User: How can a nanobody grip a surface of strands and loops that mixes charged side chains, exposed backbone and small greasy patches? The target is a lipocalin-like domain-containing protein from a Saprospiraceae bacterium.

Target sequence: MRIVVLCLFVLTLVSCNRDPHVSSAMVVGAWEVVSAERNGKETETLNGAYFEFGDNGTMTSNYLGEDETSLFSVNDAMIKQVRPDQSEIDFKVEKMIPDTMILATSIQTIPFRFVMRKINSEHEAN

Starting nanobody: DVQLQESGGGLVQAGGSLRLSCAASGSISSFLIVGWWRQAPGKEREFVARINKGGSILLADSVKGRFTISIDSAENTLALQMNRLKPEDTAVYYCFAQRGGTYWGQGTQVTVSS

Co-folded model of the target and the binder:
């Protein structure tokens, strides 16, 4: 009985605690915000937001209100944005699967969470 | 440079319908996202609807079930079908398109009388 309880506890802990592996190649592309939270509450004010991550290390987004091009880098489950004024914003990647990325950040001490879908480009075939 | 031009605005009675169109100087299918925002006098800009390159649609809660967004690739236009219009829908409606930045139209006035 004690051994069975200990094994179940270990299995559940291992399952619950992994950050996703994230590479810059997985991030590169265009993404649209499909839902967002501001300070823990759903908001529609970000429904017009998009993120473009270039393979040249630049990103373009309007999530701060207006279009802005900045630099980005990817380390582990973090995306670091370096803005033109040299300020930095860190996004934690909470989920990464082929067509979905969930980002969390804090802007002026307010937590934001973005659920984003990858915008598929038409692939020319044949 | 991309130019966007809205049309189809006007005066309509509450409960009526209007169809807005947005013509683009470049191929509308080349954009990542196209859609509509609106601005009523004395209010902030409000998201209305968008459609992405893959056909995925998002509508604001305030227009869900009443408005429909679509692309006509043959005519190279974005459309907004607005049904069961309310006085609260009165605004200038702006078309937008996104590809490496955002392009805006000049707006078309929609006025819904009670």
């Amino acid at each position: 009985m004690r051994i069975v309880v200990l094994c179940l506890f270990v299995l559940t802990l291992v399952s619950c605690n992994r950050d996703p592996h994230v590479s810059s190649a997985m991030v590169v592309g265009a993404w649209e915000v499909v839902s967002a939270e501001r300070n823990g509450k759903e908001t529609e004010t970000l429904n017009g937001a998009y993120f473009e991550f270039g393979d040249n290390g630049t990103m373009t987004s309007n999530y701060l209100g207006e279009d802005e091009t900045s630099l980005f880098s990817v380390n582990d489950a973090m995306i670091k944005q370096v803005r033109p004024d040299q300020s930095e914003i860190d996004f934690k990647v909470e989920k990464m699967i082929p067509d979905t990325m969930i980002l969390a950040t804090s802007i002026q001490t307010i937590p934001f969470r973005f659920v984003m879908r990858k915008i598929n480009s038409e692939h020319e075939a044949n | 440079d991309v130019q966007l031009q809205e049309s189809g605005g006007g005066l309509v009675q509450a409960g009526g319908s209007l169809r807005l169109s947005c013509a683009a100087s470049g191929s509308i299918s080349s954009f990542l996202i196209v859609g509509w925002w609106r601005q009523a006098p004395g209010k902030e800009r409000e998201f209305v609807a968008r459609i992405n390159k893959g056909g995925s649609i998002l509508l604001a809660d305030s227009v869900k079930g009443r408005f429909t967004i679509s692309i006509d690739s043959a005519e190279n236009t974005l459309a907004l079908q607005m049904n069961r219009l309310k006085p609260e829908d009165t605004a200038v409606y702006y078309c937008f398109a996104q590809r490496g930045g955002t392009y805006w139209g000049q707006g078309t006035q929609v006025t819904v009388s009670s």

Advisor: Polar groups that give up water need new partners, and nonpolar groups need a close fit. All structures here, and all verdicts on whether binding rises, falls or holds, are computed rather than measured. Numbering is sequential along each chain, not by an antibody scheme. Each variant mutates the incumbent, the best binder so far.

User: Could R50M give the binder a tighter hold?

Advisor: No, the predicted hold is far looser. Binder R50, in CDR2, forms a salt bridge with target E32 and hydrogen bonds to the backbone of target V33 and N47. Methionine can supply neither, which probably explains why no reliable complex emerges.

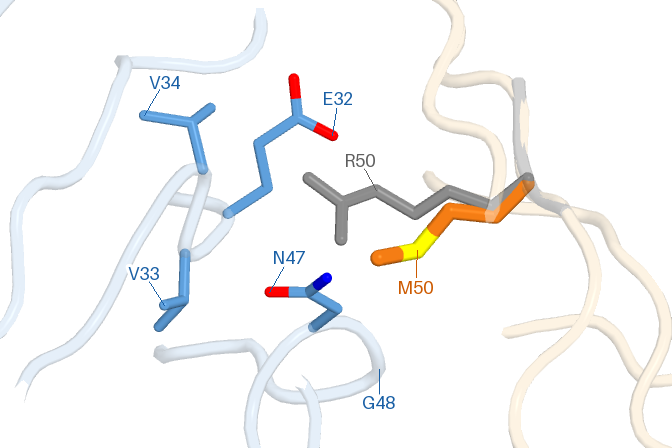
R50M overlaid on the earlier pose near target E32, V33 and N47, with the old side chain gray, the new orange and the target blue. These views use one predicted model apiece and draw its polar contacts as dashes; the discussion ignores those that don't recur across predictions.

User: How would you classify the effect of N52S on binding?

Advisor: Increased, by prediction, so this becomes the incumbent. Serine at this CDR2 position keeps asparagine's hydrogen bond to target E32 but packs less against it. Binder S56 also gains a bond to E32, which may account for the improvement.

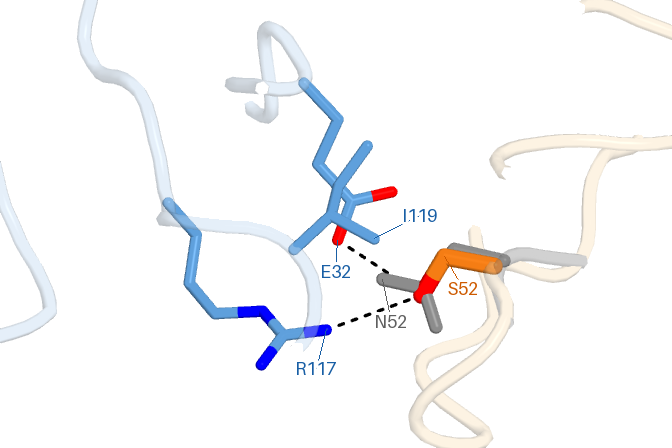
N52S beside target E32, R117 and I119.

User: Where does Q98R stand relative to the incumbent?

Advisor: Far behind in predicted binding. Binder Q98, in CDR3, rests against target Y50. With the longer, charged arginine, no dependable pose is found, so there are no new contacts to show why.

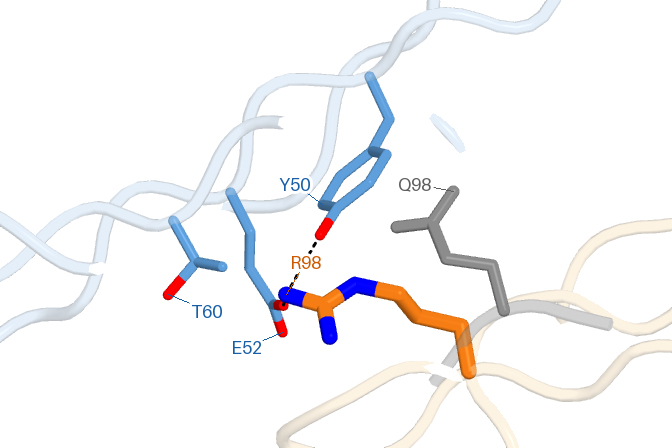
Q98R near target Y50, E52 and T60.

User: Is binding lost with R50K?

Advisor: No, a large gain is predicted, and K50 joins S52 in the incumbent. Lysine keeps the salt bridge to target E32 and the backbone bonds to target V33 and N47. Arginine's packing on E32 disappears, as does binder S56's bond to it. The contacts alone don't explain the gain, though a compact ammonium group may fit better among these acceptors.

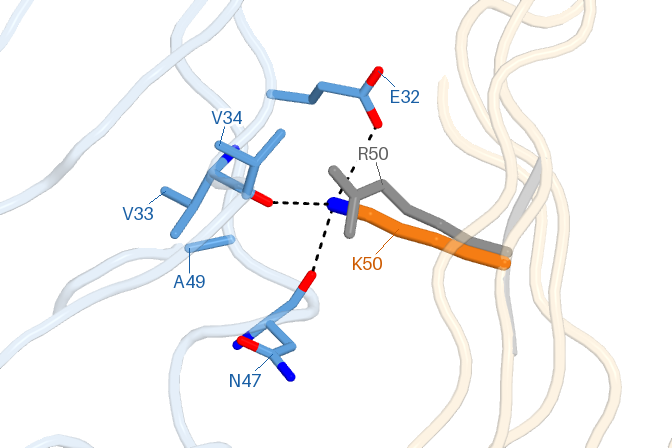
R50K with target E32, V33 and N47.

User: Could G101N tighten the hold?

Advisor: No, the modelled hold is much weaker. Binder G101, in CDR3, only grazes target Y50, E52 and D67, and the asparagine variant finds no credible pose. Such light contacts leave the cause unclear.

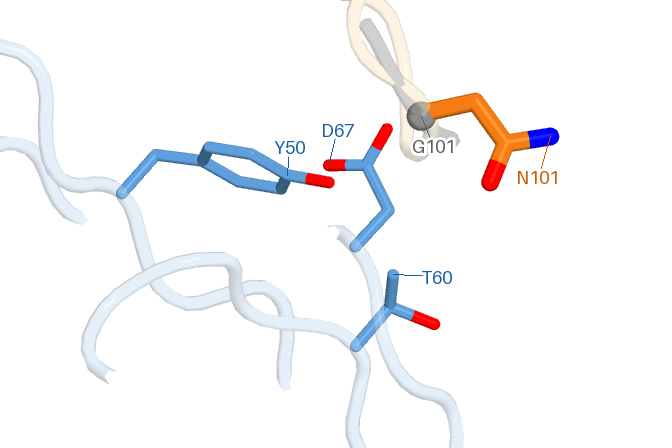
G101N overlaid on the earlier pose near target Y50, T60 and D67.

User: Does S52N+S56H increase binding, decrease it or leave it unchanged?

Advisor: Predicted binding increases, and both mutations carry forward alongside K50. The restored N52 keeps a hydrogen bond to target E32 and adds packing on E32 and I119. Also in CDR2, H56 lies against target R117, where serine had a hydrogen bond. Broader contact may help, but neither mutation can be credited alone.

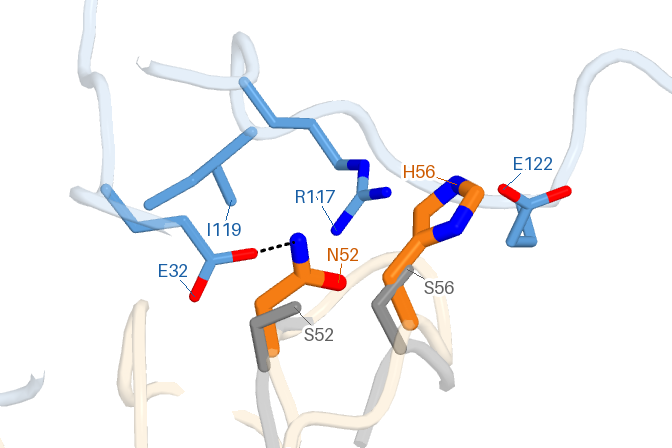
S52N+S56H with target E32, R117 and I119.

User: How does H56N+Q98A compare with the incumbent?

Advisor: It is predicted to fall far behind. Binder N56 still touches target R117, and A98 still touches target Y50. However, alanine loses the hydrogen bond that Q98 makes in this incumbent to the backbone of target G48. That is a plausible cost, though losing the histidine ring could matter too.

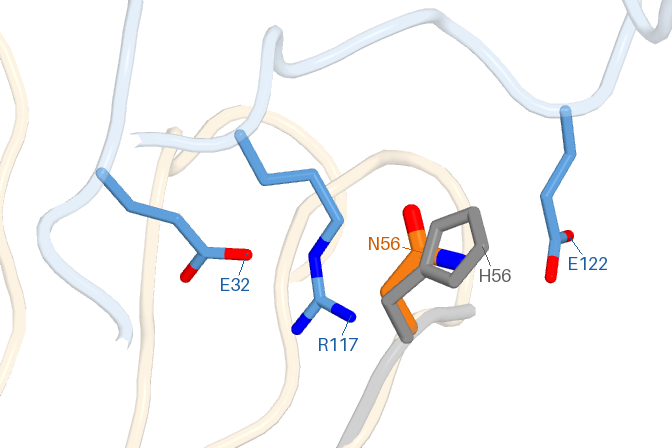
H56N near target E32, R117 and E122.

User: Is binding lost with N52L+L58F?

Advisor: Yes, computed binding drops sharply, with no convincing pose. Leucine cannot reproduce binder N52's hydrogen bond to target E32. Phenylalanine adds bulk where L58, in CDR2, nestles against target V34 and N47. Either could be responsible.

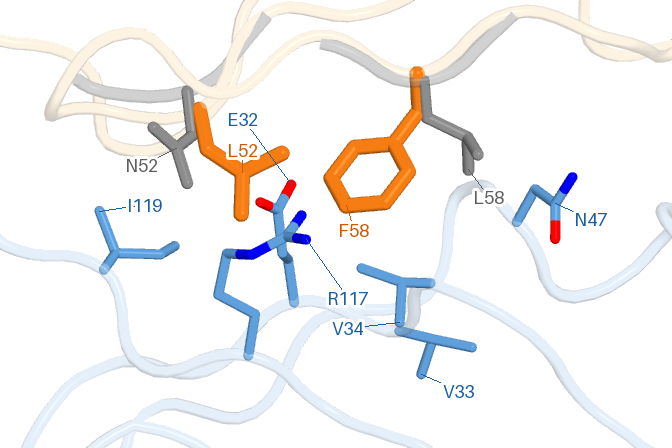
N52L+L58F overlaid on the earlier pose near target E32, V34, N47 and I119.

User: Could H56D+Q98R give a firmer grip?

Advisor: No, a looser one is predicted. Binder D56 still contacts target R117 but brings negative charge close to target E32. This time R98 has a pose, touching target Y50 and forming a salt bridge with target D67, but the bond to target G48 is gone. Binder L32 also loses contact with target A30, and binder G100 and G101 lose their backbone bonds to target E52 and Y50. One new salt bridge apparently cannot repay all that.

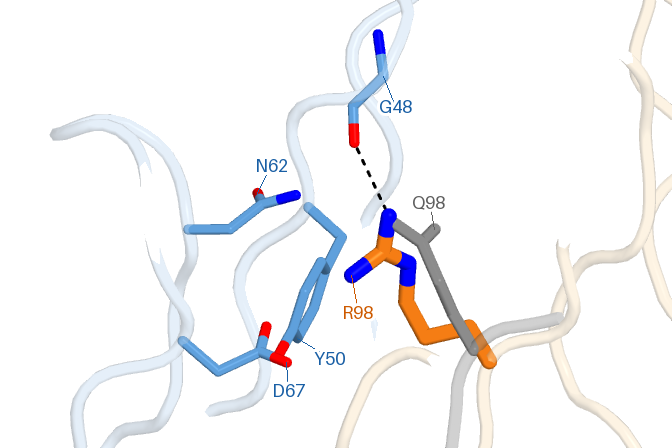
Q98R with target G48, Y50 and D67.

User: How would you classify L32R?

Advisor: Predicted binding is greatly decreased, and no trustworthy complex forms. Binder L32, in CDR1, packs against target A30, E52 and I119. Although that glutamate might seem to invite arginine, the other two partners are nonpolar and probably suit leucine better.

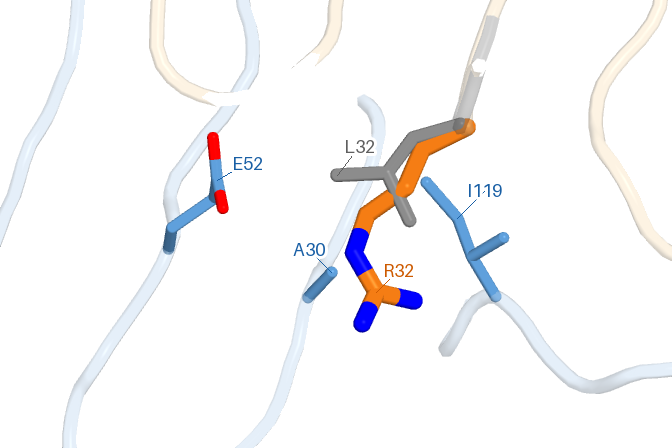
L32R overlaid on the earlier pose near target A30, E52 and I119.

User: Where does R99N stand?

Advisor: About level with the incumbent in the prediction, so R99 stays. Both side chains at this CDR3 position merely brush target E52, suggesting that the positive charge contributes little.

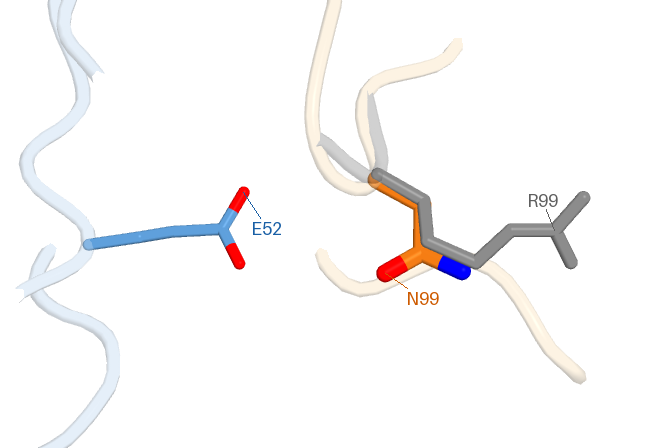
R99N near target E52.

User: Is binding lost with N52Y?

Advisor: Yes, a steep decline is predicted, without a reliable pose. Binder N52 sits against target E32 and I119, and both it and serine can hydrogen bond to E32. Tyrosine also has a donor, but at the end of a ring that is probably too large here.

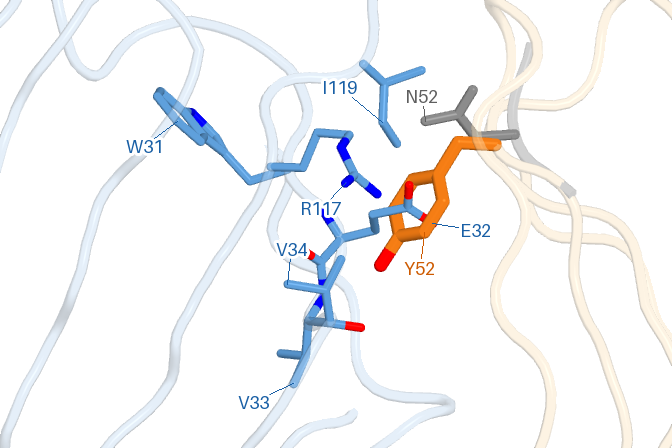
N52Y overlaid on the earlier pose near target E32, R117 and I119.

User: Could L32K tighten the hold?

Advisor: No, the expected hold is far looser, and the binder has no settled placement. Like arginine, lysine brings charge to where leucine covers target A30 and I119, and nearby target E52 apparently does not compensate.

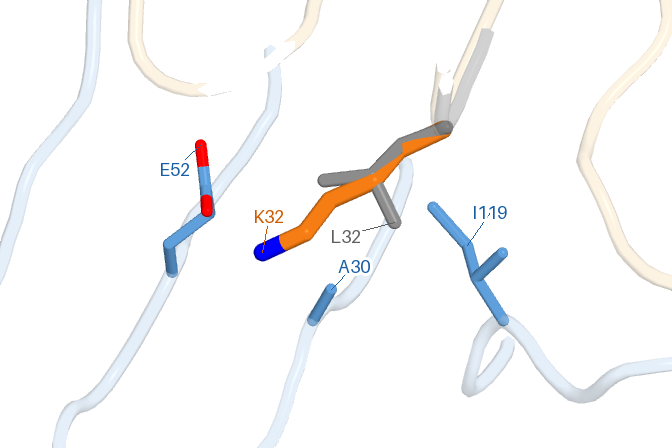
L32K overlaid on the earlier pose near target A30, E52 and I119.

User: Which way does K50L move binding?

Advisor: Far down, by prediction, with no credible complex. Leucine offers nothing to the carboxylate of target E32 or the backbone of target V33 and N47. Together with methionine, it suggests that this position needs a positively charged hydrogen-bond donor.

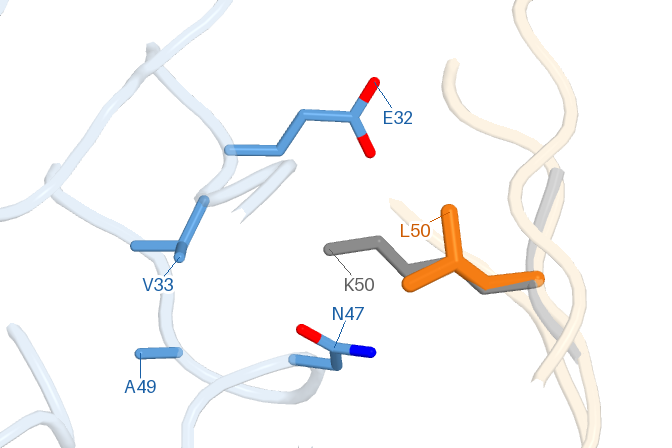
K50L overlaid on the earlier pose near target E32, V33 and N47.

User: Where does L58F alone stand against the incumbent?

Advisor: Behind, in modelled binding. The ring still meets target V34 and N47, but framework residue D61 of the binder loses its backbone bond to target E44, perhaps because the added bulk shifts the fit. The decline is smaller than with N52L+L58F, implying that N52L adds its own penalty in that pair.

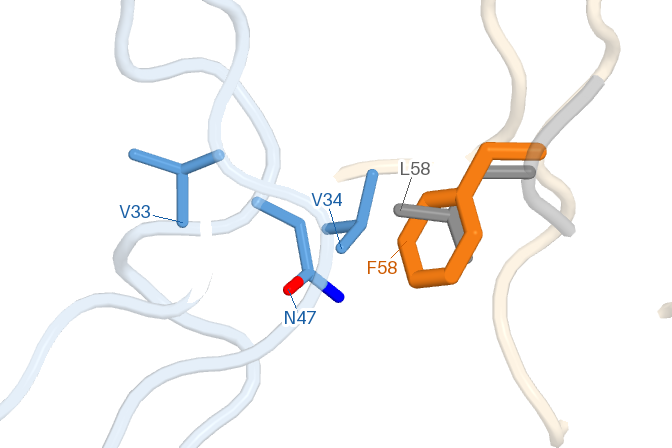
L58F with target V33, V34 and N47.

User: Is binding lost with L32T?

Advisor: Yes, predicted binding falls heavily, and no dependable pose remains. Threonine is uncharged, so charge cannot explain every loss at this position. Being shorter and more polar, it probably cannot match leucine's coverage of target A30, E52 and I119.

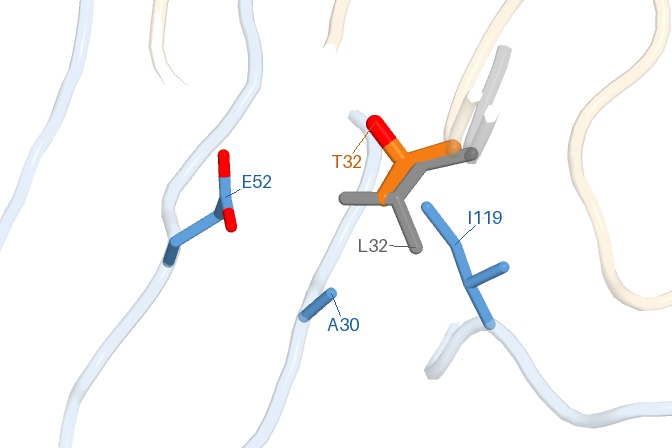
L32T overlaid on the earlier pose near target A30, E52 and I119.

User: Could G101M give a tighter hold?

Advisor: No, the predicted hold stays similar, and G101 is retained. Methionine trades glycine's backbone bond to target Y50 for packing against target D67. There is evidently room for a side chain in this incumbent, so size alone is unlikely to explain the earlier asparagine result.

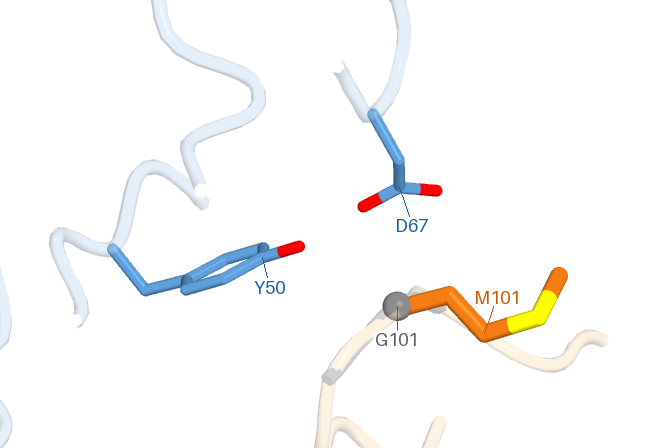
G101M with target Y50 and D67.

User: How would you classify H56W+Q98S?

Advisor: A large predicted decrease. Binder W56 extends its contact from target R117 to E32 and V34, and framework W37 gains contact with target T45. Binder S98 still touches target Y50 but lacks the bond to target G48. All three paired variants that replace Q98 lose this bond and fare worse, although each also changes H56, so the effects remain entangled.

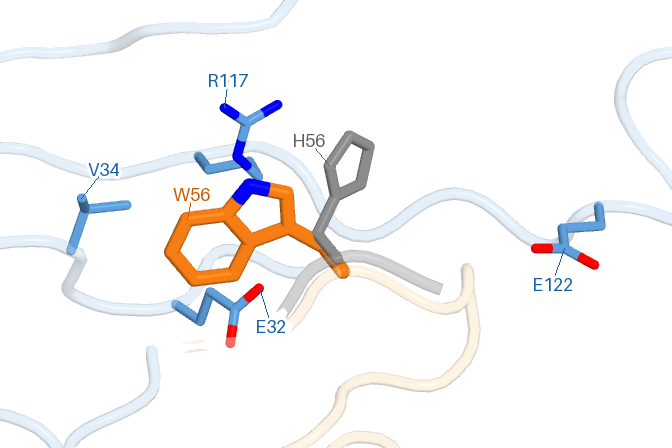
H56W with target E32, V34 and R117.

User: Which design comes out best overall, and what does this target want?

Advisor: The best carries R50K+S56H, with position 52 back to asparagine. It is predicted to bind far better than the start, with a confidently modelled interface.

Final sequence: DVQLQESGGGLVQAGGSLRLSCAASGSISSFLIVGWWRQAPGKEREFVAKINKGGHILLADSVKGRFTISIDSAENTLALQMNRLKPEDTAVYYCFAQRGGTYWGQGTQVTVSS

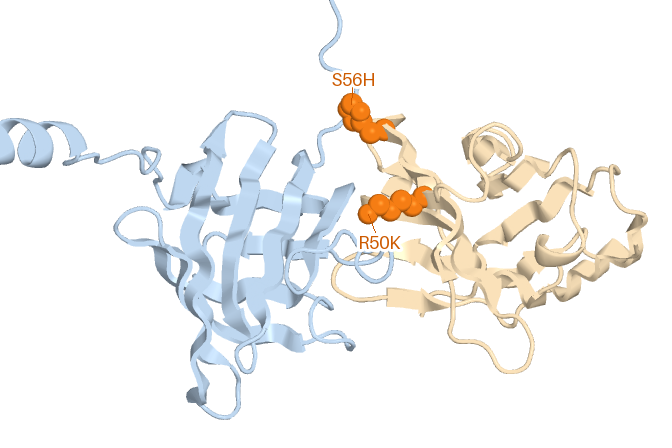
The whole final complex, with the target pale blue, the binder pale orange and side chains that differ from the start as orange spheres.

Above all, the predictions favor a positive donor at binder position 50, lysine over arginine, to engage target E32 and the backbone of V33 and N47. They favor a small polar donor at binder 52 for the same glutamate, with N52 and H56 together covering target I119 and R117. Binder L32 suits the patch at target A30 and I119, and binder L58 fits target V34 and N47. In CDR3, they favor Q98, which lies on target Y50 and reaches the G48 backbone.

They disfavor nonpolar side chains at binder 50, bulky or greasy ones at 52, charged or small polar ones at 32, and phenylalanine at 58. An acid at 56, beside target E32, is also suspect. Position 99 tolerates asparagine, while 101 tolerates methionine but not asparagine. Extra contacts bring no predicted benefit in the variants where existing hydrogen bonds to the target's backbone are lost.